Editing a nanobody against Paenibacillus acyl carrier protein

The target is acyl carrier protein from Paenibacillus.

Target sequence: MNLQEFTKAFEEIVMVEEGTVQLTTELSSLDDWDSLSRASLLSVFEESFQLKVEESIVRNAATFQDIIDIVKDKLES

Starting nanobody sequence: QVQLQESGGGLVQPGGSLRLSCAASGRISSNYNMSWFRQAPGKEREFVAVALGRRGFTFYADSVQGRFTVSRDDAKNTVYLQMNSLKPEDTAVYYCAIRFRVGGRRGVEYWGQGTQVTVSS

Predicted starting complex, target first:
């Protein structure tokens, strides 16, 4: 999964249009950034990147950049 | 208005299989997320699986990965959960939920009433 595919999956999780989420996007500004969305995101990390990530780590993320930093070394080019 | 109807639950032996269905009545967006959750007696509801959007991204909780498969039939507005190699710890009420946007910024969320799955000898 490359950066574009991951960003699109994240946008579908939080129910926004393609192109809405930028690295600087504050997660608290996303109306649908909640426990359901975080559960879906953790499943992406585990299935696509073989990463087990604590829910608290994603809950405490402030921006989309913080999410990307978790998986940056696993993203395909 | 949208209503969700789960079906396919029941009693099954350990190692057995069940297929749950979640059918949406009413008109929904073609771009929707459909999730399965479960709740065992005395426990909090937990995530099981999700089918995201029209591209068919699917993701699973660690406890069910490799045993459960979620799929969509958009023509019938129906999502399935195929459950194989069932274990007693899979015993729960299984709920489906659908999320999609109808204008505005927030997604609209609907839940079914649930279907009981019991895995016991």
């Amino acid at each position: 999964m490359n950066l574009q595919e991951f960003t699109k999956a994240f946008e579908e999780i939080v129910m926004v249009e393609e192109g809405t989420v930028q690295l600087t996007t504050e997660l608290s500004s996303l109306d649908d950034w909640d426990s359901l969305s975080r559960a879906s995101l953790l499943s992406v990390f585990e299935e696509s990147f073989q990463l087990k990530v604590e829910e608290s780590i994603v809950r405490n993320a402030a921006t989309f950049q913080d999410i990307i930093d978790i998986v940056k070394d696993k993203l395909e080019s | 208005q949208v209503q969700l109807q789960e079906s396919g639950g029941g009693l099954v032996q350990p190692g057995g299989s069940l297929r749950l269905s979640c059918a949406a009545s009413g008109r929904i967006s073609s771009n929707y997320n459909m999730s399965w959750f479960r709740q065992a007696p005395g426990k909090e509801r937990e995530f099981v699986a999700v089918a995201l959007g029209r591209r068919g991204f699917t993701f699973y909780a660690d406890s069910v990965q490799g045993r459960f498969t979620v799929s969509r039939d958009d023509a019938k507005n129906t999502v399935y959960l195929q459950m194989n190699s069932l274990k007693p710890e899979d015993t729960a009420v299984y709920y489906c939920a659908i999320r999609f946007r109808v204008g505005g910024r927030r997604g609209v969320e609907y839940w079914g009433q649930g279907t009981q799955v019991t895995v016991s000898s």

Every structure and every effect on binding described here comes from a computed prediction of the interface, and none has been measured.

If Arg101 to Tyr is engineered into the nanobody (numbered sequentially along the chain), the target is predicted to find it a looser partner. In the starting design, this CDR3 arginine lies against target Met15, hydrogen bonds to the backbone of Val14 and Met15, and forms a salt bridge with Asp32. With tyrosine, the complex cannot be placed reliably, so there are no new contacts to inspect. A rigid, uncharged ring may be a poor substitute for arginine's flexible reach. The starting design remains the incumbent.

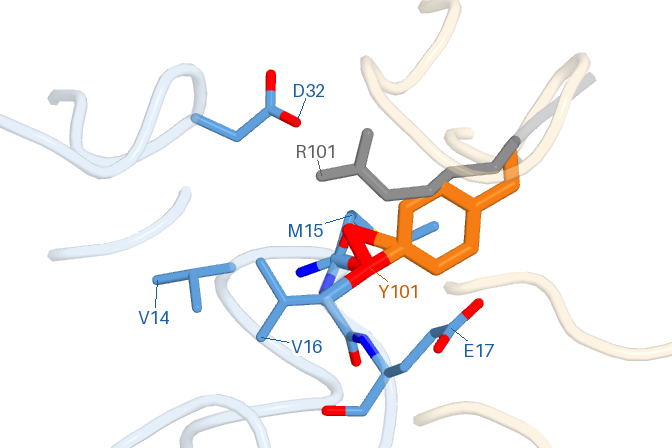
Arg101 to Tyr, with the old side chain in gray, the new one in orange, and target Val14, Met15, Val16, Glu17 and Asp32 in blue. The close-ups each come from a single predicted structure, whose polar contacts are dashed; only those that persist from model to model count as bonds in the text.

As far as binding the target goes, Leu52 to Phe is predicted to be neutral. The CDR2 leucine touches target Ile13, while the larger ring also reaches Ser40 and Val44. The nanobody shifts, however: its Phe57 moves from target Ala9 to Val44 and Glu47, its Thr58 gains a hydrogen bond to Glu47, and its Asn33 and Arg55 lose contacts with target Glu12. Gains and losses seem to cancel, and the leucine stays.

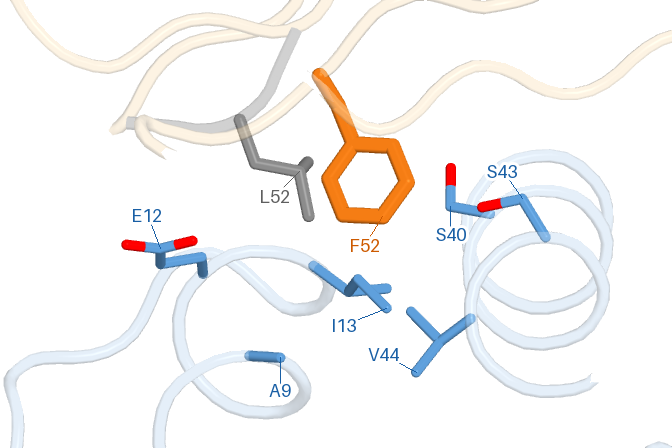
Leu52 to Phe, shown with target Ala9, Glu12, Ile13, Ser40 and Val44.

When Arg101 to Gln is introduced, the modelled complex is about as tight as before. Glutamine gives up the salt bridge to target Asp32 but still rests against Met15 and hydrogen bonds to its backbone. Nearby, binder Arg99 picks up a hydrogen bond to the Asp32 backbone. The charge at 101 therefore looks dispensable if a flexible polar side chain keeps hold of this target loop. The incumbent is unchanged.

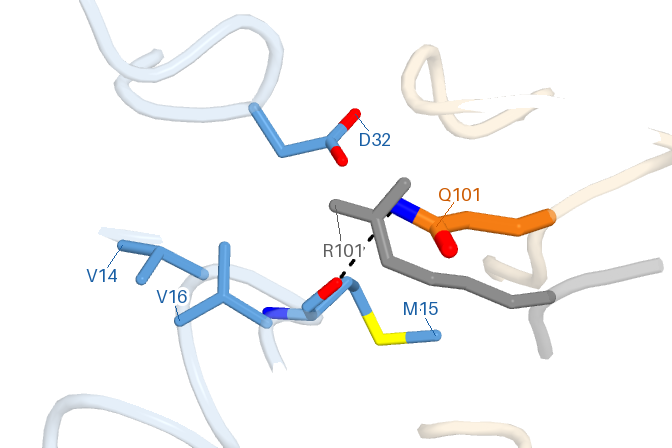
Arg101 to Gln, beside target Val14, Met15, Val16 and Asp32.

Gly53 to Arg is computed to be a probable impairment to binding. This CDR2 glycine only grazes target Glu12, and an arginine might look like a natural partner for that carboxylate. Yet the design yields no trustworthy arrangement of the two proteins. Perhaps the loop has no room for so long a side chain, though there are no contacts to confirm it. Glycine is retained.

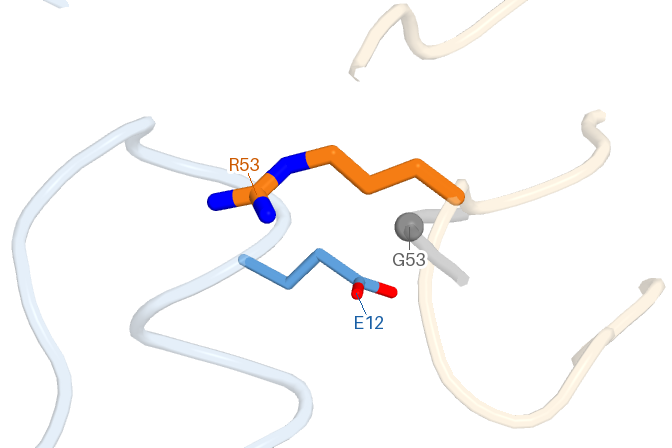
Gly53 to Arg, shown with target Glu12.

Arg55 to Phe, within the binder's CDR2, is expected to have a neutral influence on binding. The ring lies against target Lys8 and Glu12, just as the arginine does. Both of these helix residues offer hydrocarbon stems below their charged tips, which may be why either side chain serves in this setting. The edit is not carried forward.

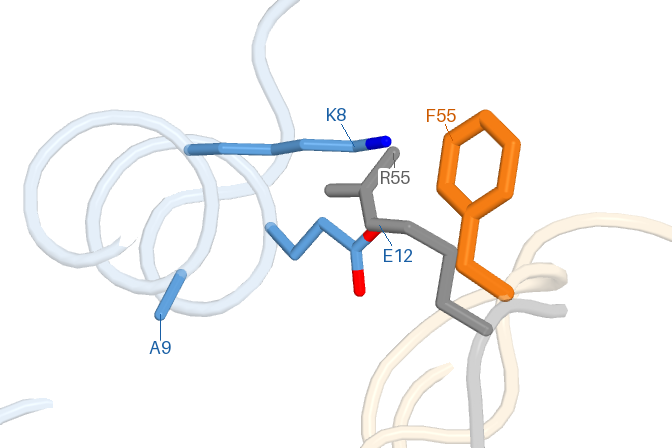
Arg55 to Phe, alongside target Lys8, Ala9 and Glu12.

For predicted binding to the target, Arg101 to Val is detrimental. As with tyrosine, no dependable binding mode emerges. Valine is short and branched, with no polar group to offer the target's Met15 backbone or Asp32. Set beside the tolerated glutamine, this suggests that the position needs flexible reach and a polar tip. The incumbent stands.

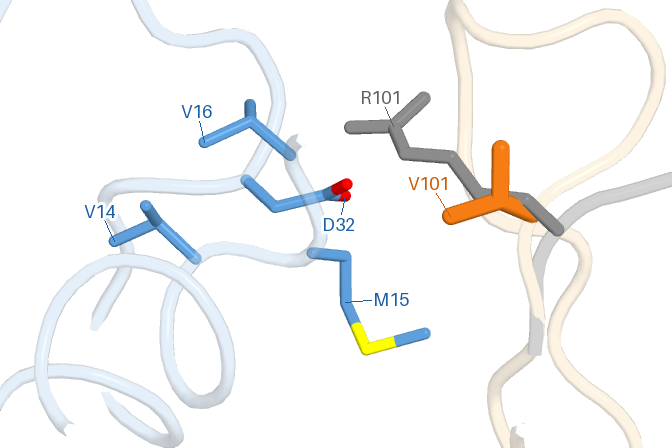
Arg101 to Val, with target Val14, Met15, Val16 and Asp32.

If Phe57 to Trp is built into the binder, the target is expected to find it a tighter partner. The CDR2 phenylalanine contacts target Ala9, whereas the indole spreads across Lys8, Ala9 and Glu12. Elsewhere, binder Arg55 gains a salt bridge to target Glu18, and binder Phe37 meets target Ala39. The broader ring probably covers the helix face better and may help seat its neighbours. This design becomes the incumbent.

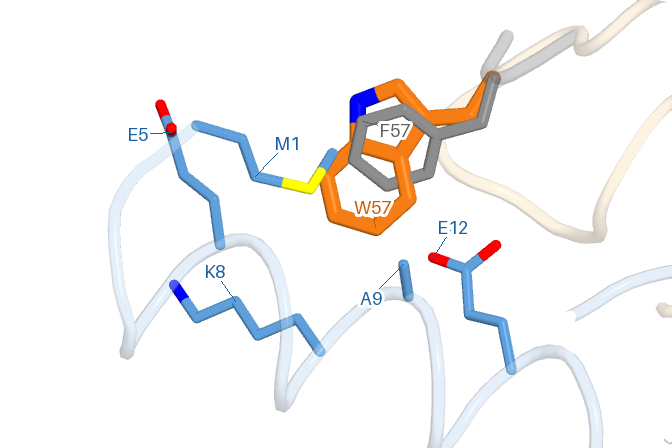
Phe57 to Trp, shown with target Glu5, Lys8, Ala9 and Glu12.

As far as modelled binding goes, Gly107 to Ser is beneficial. Glycine at this CDR3 position can hydrogen bond to target Asp32 only through its backbone. Serine engages Asp32 with its hydroxyl and also touches Met15, although binder Arg106 loses a hydrogen bond to the backbone of target Asp31. A small donor seems well suited to this acidic loop, and Ser107 joins Trp57 in the incumbent.

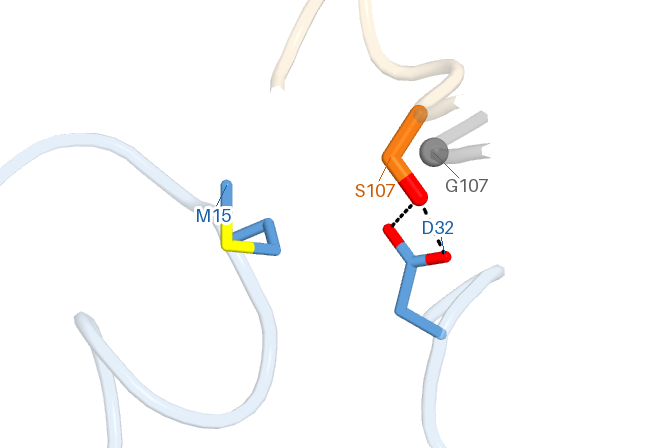
Gly107 to Ser, beside target Met15 and Asp32.

When Arg101 to Lys is introduced, the complex is predicted to be tighter. Lysine keeps the contact with target Met15 and the salt bridge to Asp32, while dropping the hydrogen bond to the Met15 backbone. The gains appear further along CDR3, where binder Arg105 forms a salt bridge with target Asp31 and binder Arg106 recovers its bond to that residue's backbone. The slimmer cation may let the loop settle more comfortably. Lys101 is carried forward.

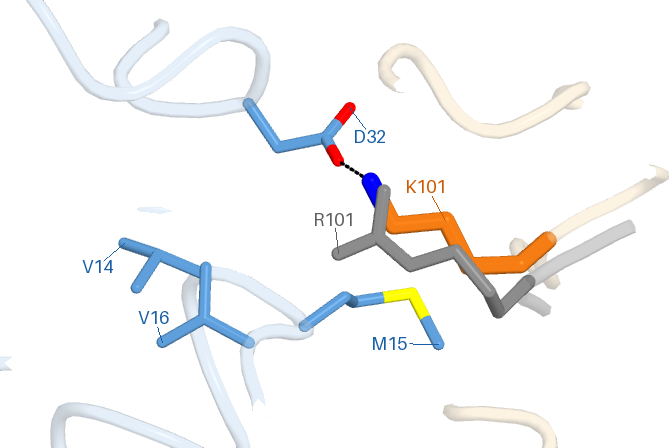
Arg101 to Lys, shown with target Val14, Met15, Val16 and Asp32.

Phe59 to His comes out of the prediction as a probable impairment, and a large one. The CDR2 phenylalanine sits among target Met1, Ser43, Val44 and Glu47. Histidine keeps Ser43 and Val44 and hydrogen bonds to Glu47, but no longer reaches Met1, and binder Leu52 and Arg54 lose their hold on target Glu12. The new hydrogen bond apparently cannot repay the loss of a nonpolar ring over this patch. Phe59 stays.

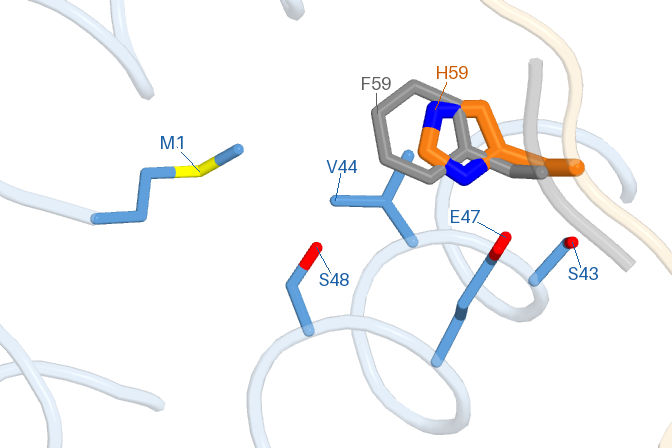
Phe59 to His, among target Met1, Ser43, Val44 and Glu47.

Arg99 to Phe, within the binder's CDR3, is computed to strongly disfavor binding. The arginine runs along target Met15 and Leu36, forms a salt bridge with Asp34 and hydrogen bonds to Ser37. Phenylalanine could in principle supply the nonpolar contact, but not the polar ones, and the design finds no convincing position on the target. The incumbent keeps its arginine.

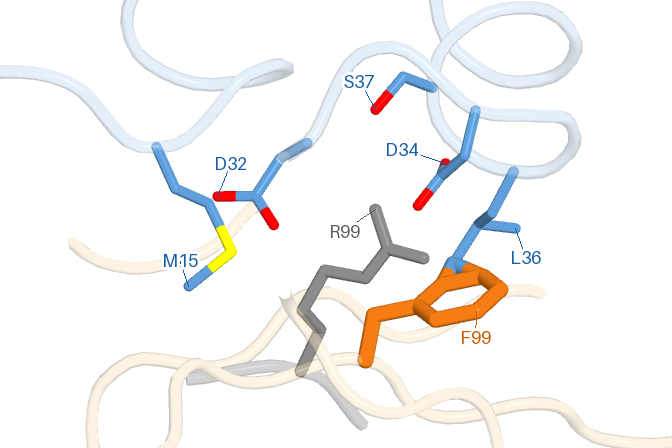
Arg99 to Phe, with target Met15, Asp34, Leu36 and Ser37.

For binding to the target, Ser35 to Phe is predicted to be highly beneficial. The CDR1 serine scarcely reaches target Leu36 and Ser40, whereas the ring makes proper contact with Leu36. It plausibly fills a gap and shields the leucine from water. The improvement comes even though binder Trp57 lets go of target Glu12 and binder Arg105 loses its salt bridge to target Asp31. Phe35 enters the incumbent.

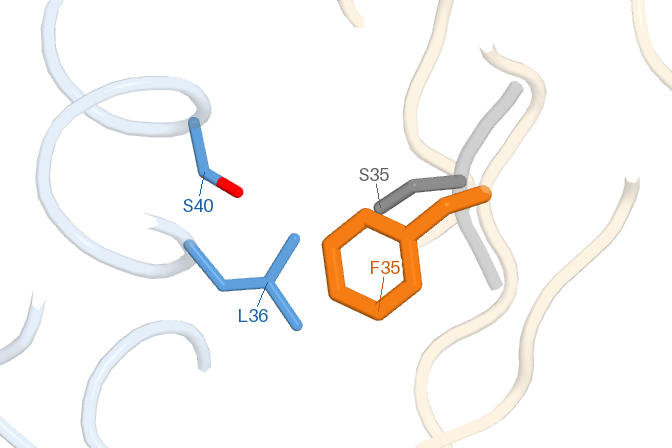
Ser35 to Phe, beside target Leu36 and Ser40.

If Arg99 to Tyr is engineered into this binder, the target is predicted to hold it more loosely. Tyrosine preserves the contacts with target Met15 and Leu36 and adds one with Asp32. However, the salt bridge to Asp34 becomes a hydrogen bond, and the bond to Ser37 disappears. Together with the phenylalanine result, this suggests that a hydroxyl replaces only part of what the charged guanidinium provides. Arg99 is kept.

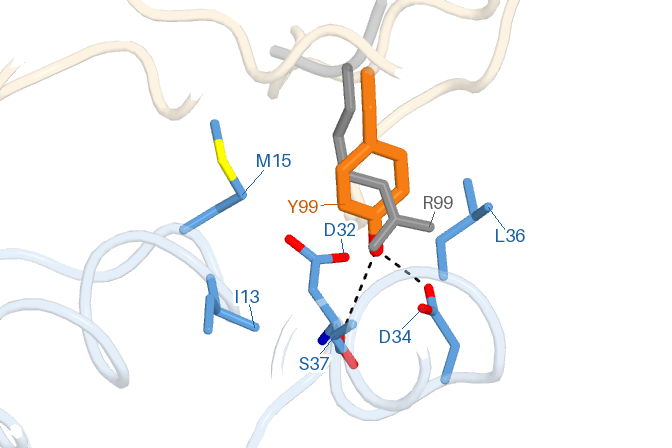
Arg99 to Tyr, shown with target Met15, Asp32, Asp34, Leu36 and Ser37.

As far as computed binding goes, Trp57 to Phe is severely detrimental. In the incumbent, the indole spans target Glu5, Lys8 and Ala9, while the restored phenylalanine touches Ala9 and Glu12. No other contacts change, so the likely cost is the lost coverage of Glu5 and Lys8. This agrees with the earlier edit in the opposite direction, and tryptophan remains.

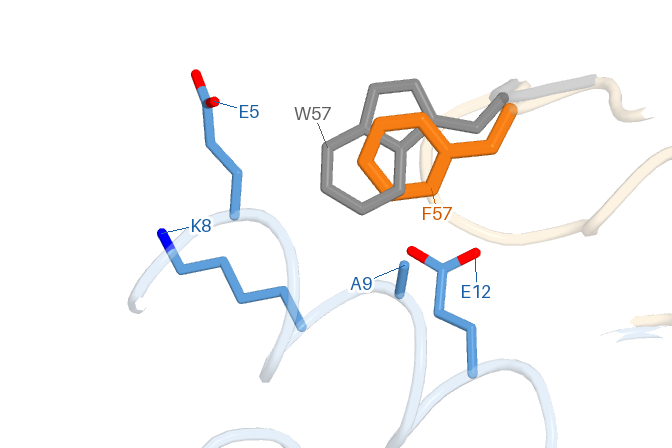
Trp57 to Phe, alongside target Glu5, Lys8, Ala9 and Glu12.

When Gly53 to Ser is introduced, the predicted strength of the complex is essentially no different. Where glycine just brushes target Glu12, serine hydrogen bonds to it through the binder backbone. Binder Arg55 loses its own backbone bond to Glu12, so the interaction seems merely to move along the loop. The position appears to tolerate a small side chain, unlike the long arginine, but the incumbent keeps glycine.

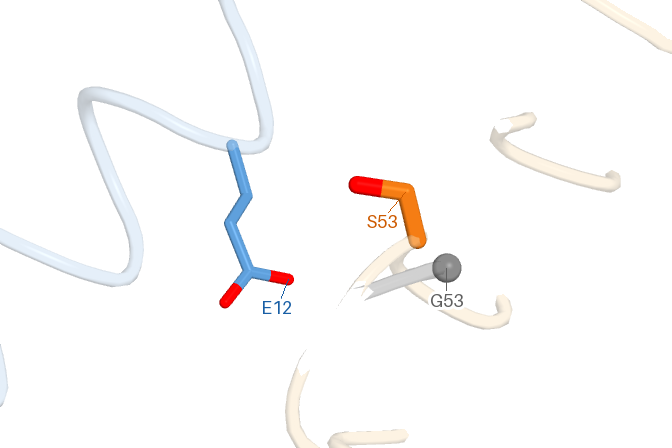
Gly53 to Ser, beside target Glu12.

Val50 to Tyr is modelled as a probable and substantial impairment. The CDR2 valine makes only glancing contact with target Ser40 and Ser43. Tyrosine presses against Ser40 and hydrogen bonds to its backbone, but binder Phe47 loses target Ala39 and Ser40, and binder Arg54 loses its backbone bond to target Glu12. The added bulk probably displaces packing that was already useful. Valine stays.

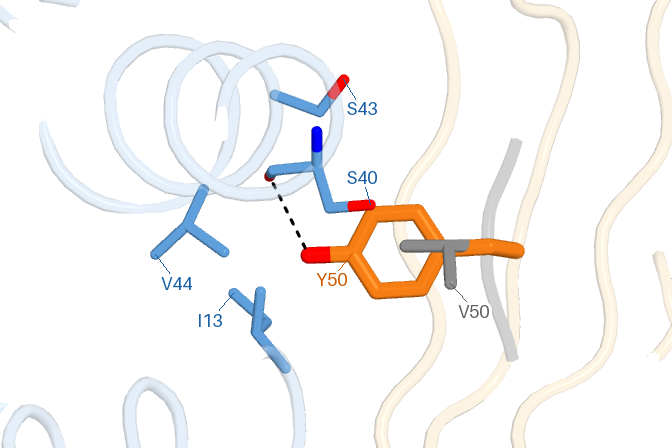
Val50 to Tyr, with target Ile13, Ser40, Ser43 and Val44.

Ser107 to Thr, within CDR3, has a neutral influence on predicted binding. In the incumbent, serine hydrogen bonds to target Asp32 through both backbone and side chain. Threonine keeps the side-chain bond and leans against Asp32, but loses the backbone bond, and binder Arg106 slips off target Asp31. The shared hydroxyl is probably what matters, and serine is retained.

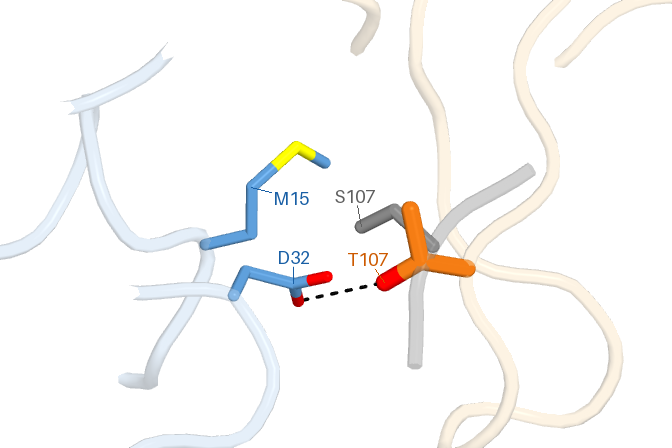
Ser107 to Thr, shown with target Met15 and Asp32.

For binding to the target, Asn33 to Ala is expected to be detrimental. The CDR1 asparagine hydrogen bonds to the backbone of target Glu12, while alanine only skims Met15. Binder Trp57 regains its contact with Glu12, but this apparently does not make up for the missing amide. The incumbent keeps Asn33.

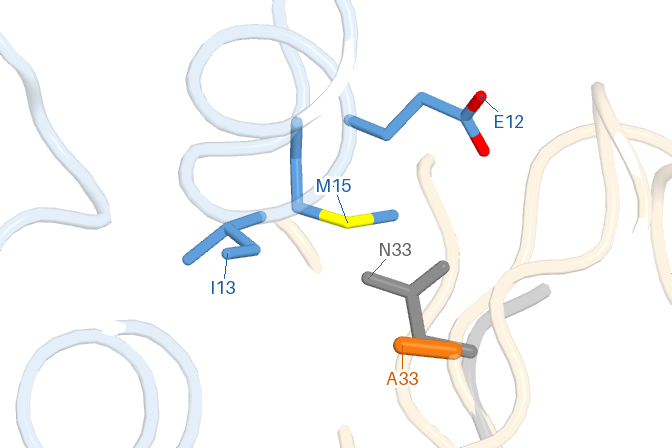
Asn33 to Ala, beside target Glu12, Ile13 and Met15.

The best design overall carries Ser35 to Phe, Phe57 to Trp, Arg101 to Lys and Gly107 to Ser. It is predicted to bind far better than the starting nanobody, and its interface is modelled with confidence.

Final sequence: QVQLQESGGGLVQPGGSLRLSCAASGRISSNYNMFWFRQAPGKEREFVAVALGRRGWTFYADSVQGRFTVSRDDAKNTVYLQMNSLKPEDTAVYYCAIRFKVGGRRSVEYWGQGTQVTVSS

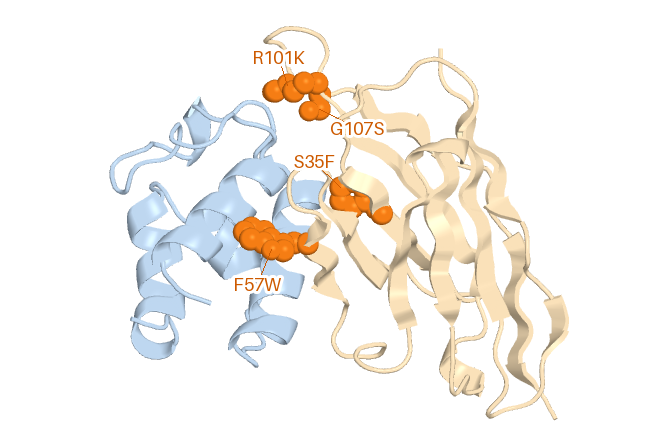
The whole final complex, with the target in pale blue, the binder in pale orange and the side chains that differ from the start as orange spheres.

Against this target, the predictions favor a binder that covers the helices with aromatic side chains. Binder Phe35 meets target Leu36, a tryptophan at binder position 57 spans target Glu5, Lys8 and Ala9, and binder Phe59 covers the patch around target Val44. Framework Phe37 and Phe47 extend this nonpolar surface, though neither is tested by an edit. Target Glu12 serves as a polar anchor, hydrogen bonded by the binder's Asn33 and CDR2 backbone.

At the target's acidic loop, from Asp31 to Asp34, the predictions favor positive charges and hydrogen bond donors from CDR3. Binder position 99 does best with arginine, and 107 with a small hydroxyl side chain, either serine or threonine. Position 101 suits a long, flexible side chain with a polar tip, lysine being the best of those tried.

The predictions argue against aromatic rings at binder positions 99 and 101, valine at 101, a smaller ring at 57, histidine at 59 and removal of the amide at 33. They also caution against treating every lightly contacting residue as a space to fill: a large side chain helps at 35 but hurts at 50 and 53. A new contact seems to pay only when it outweighs what its neighbours give up.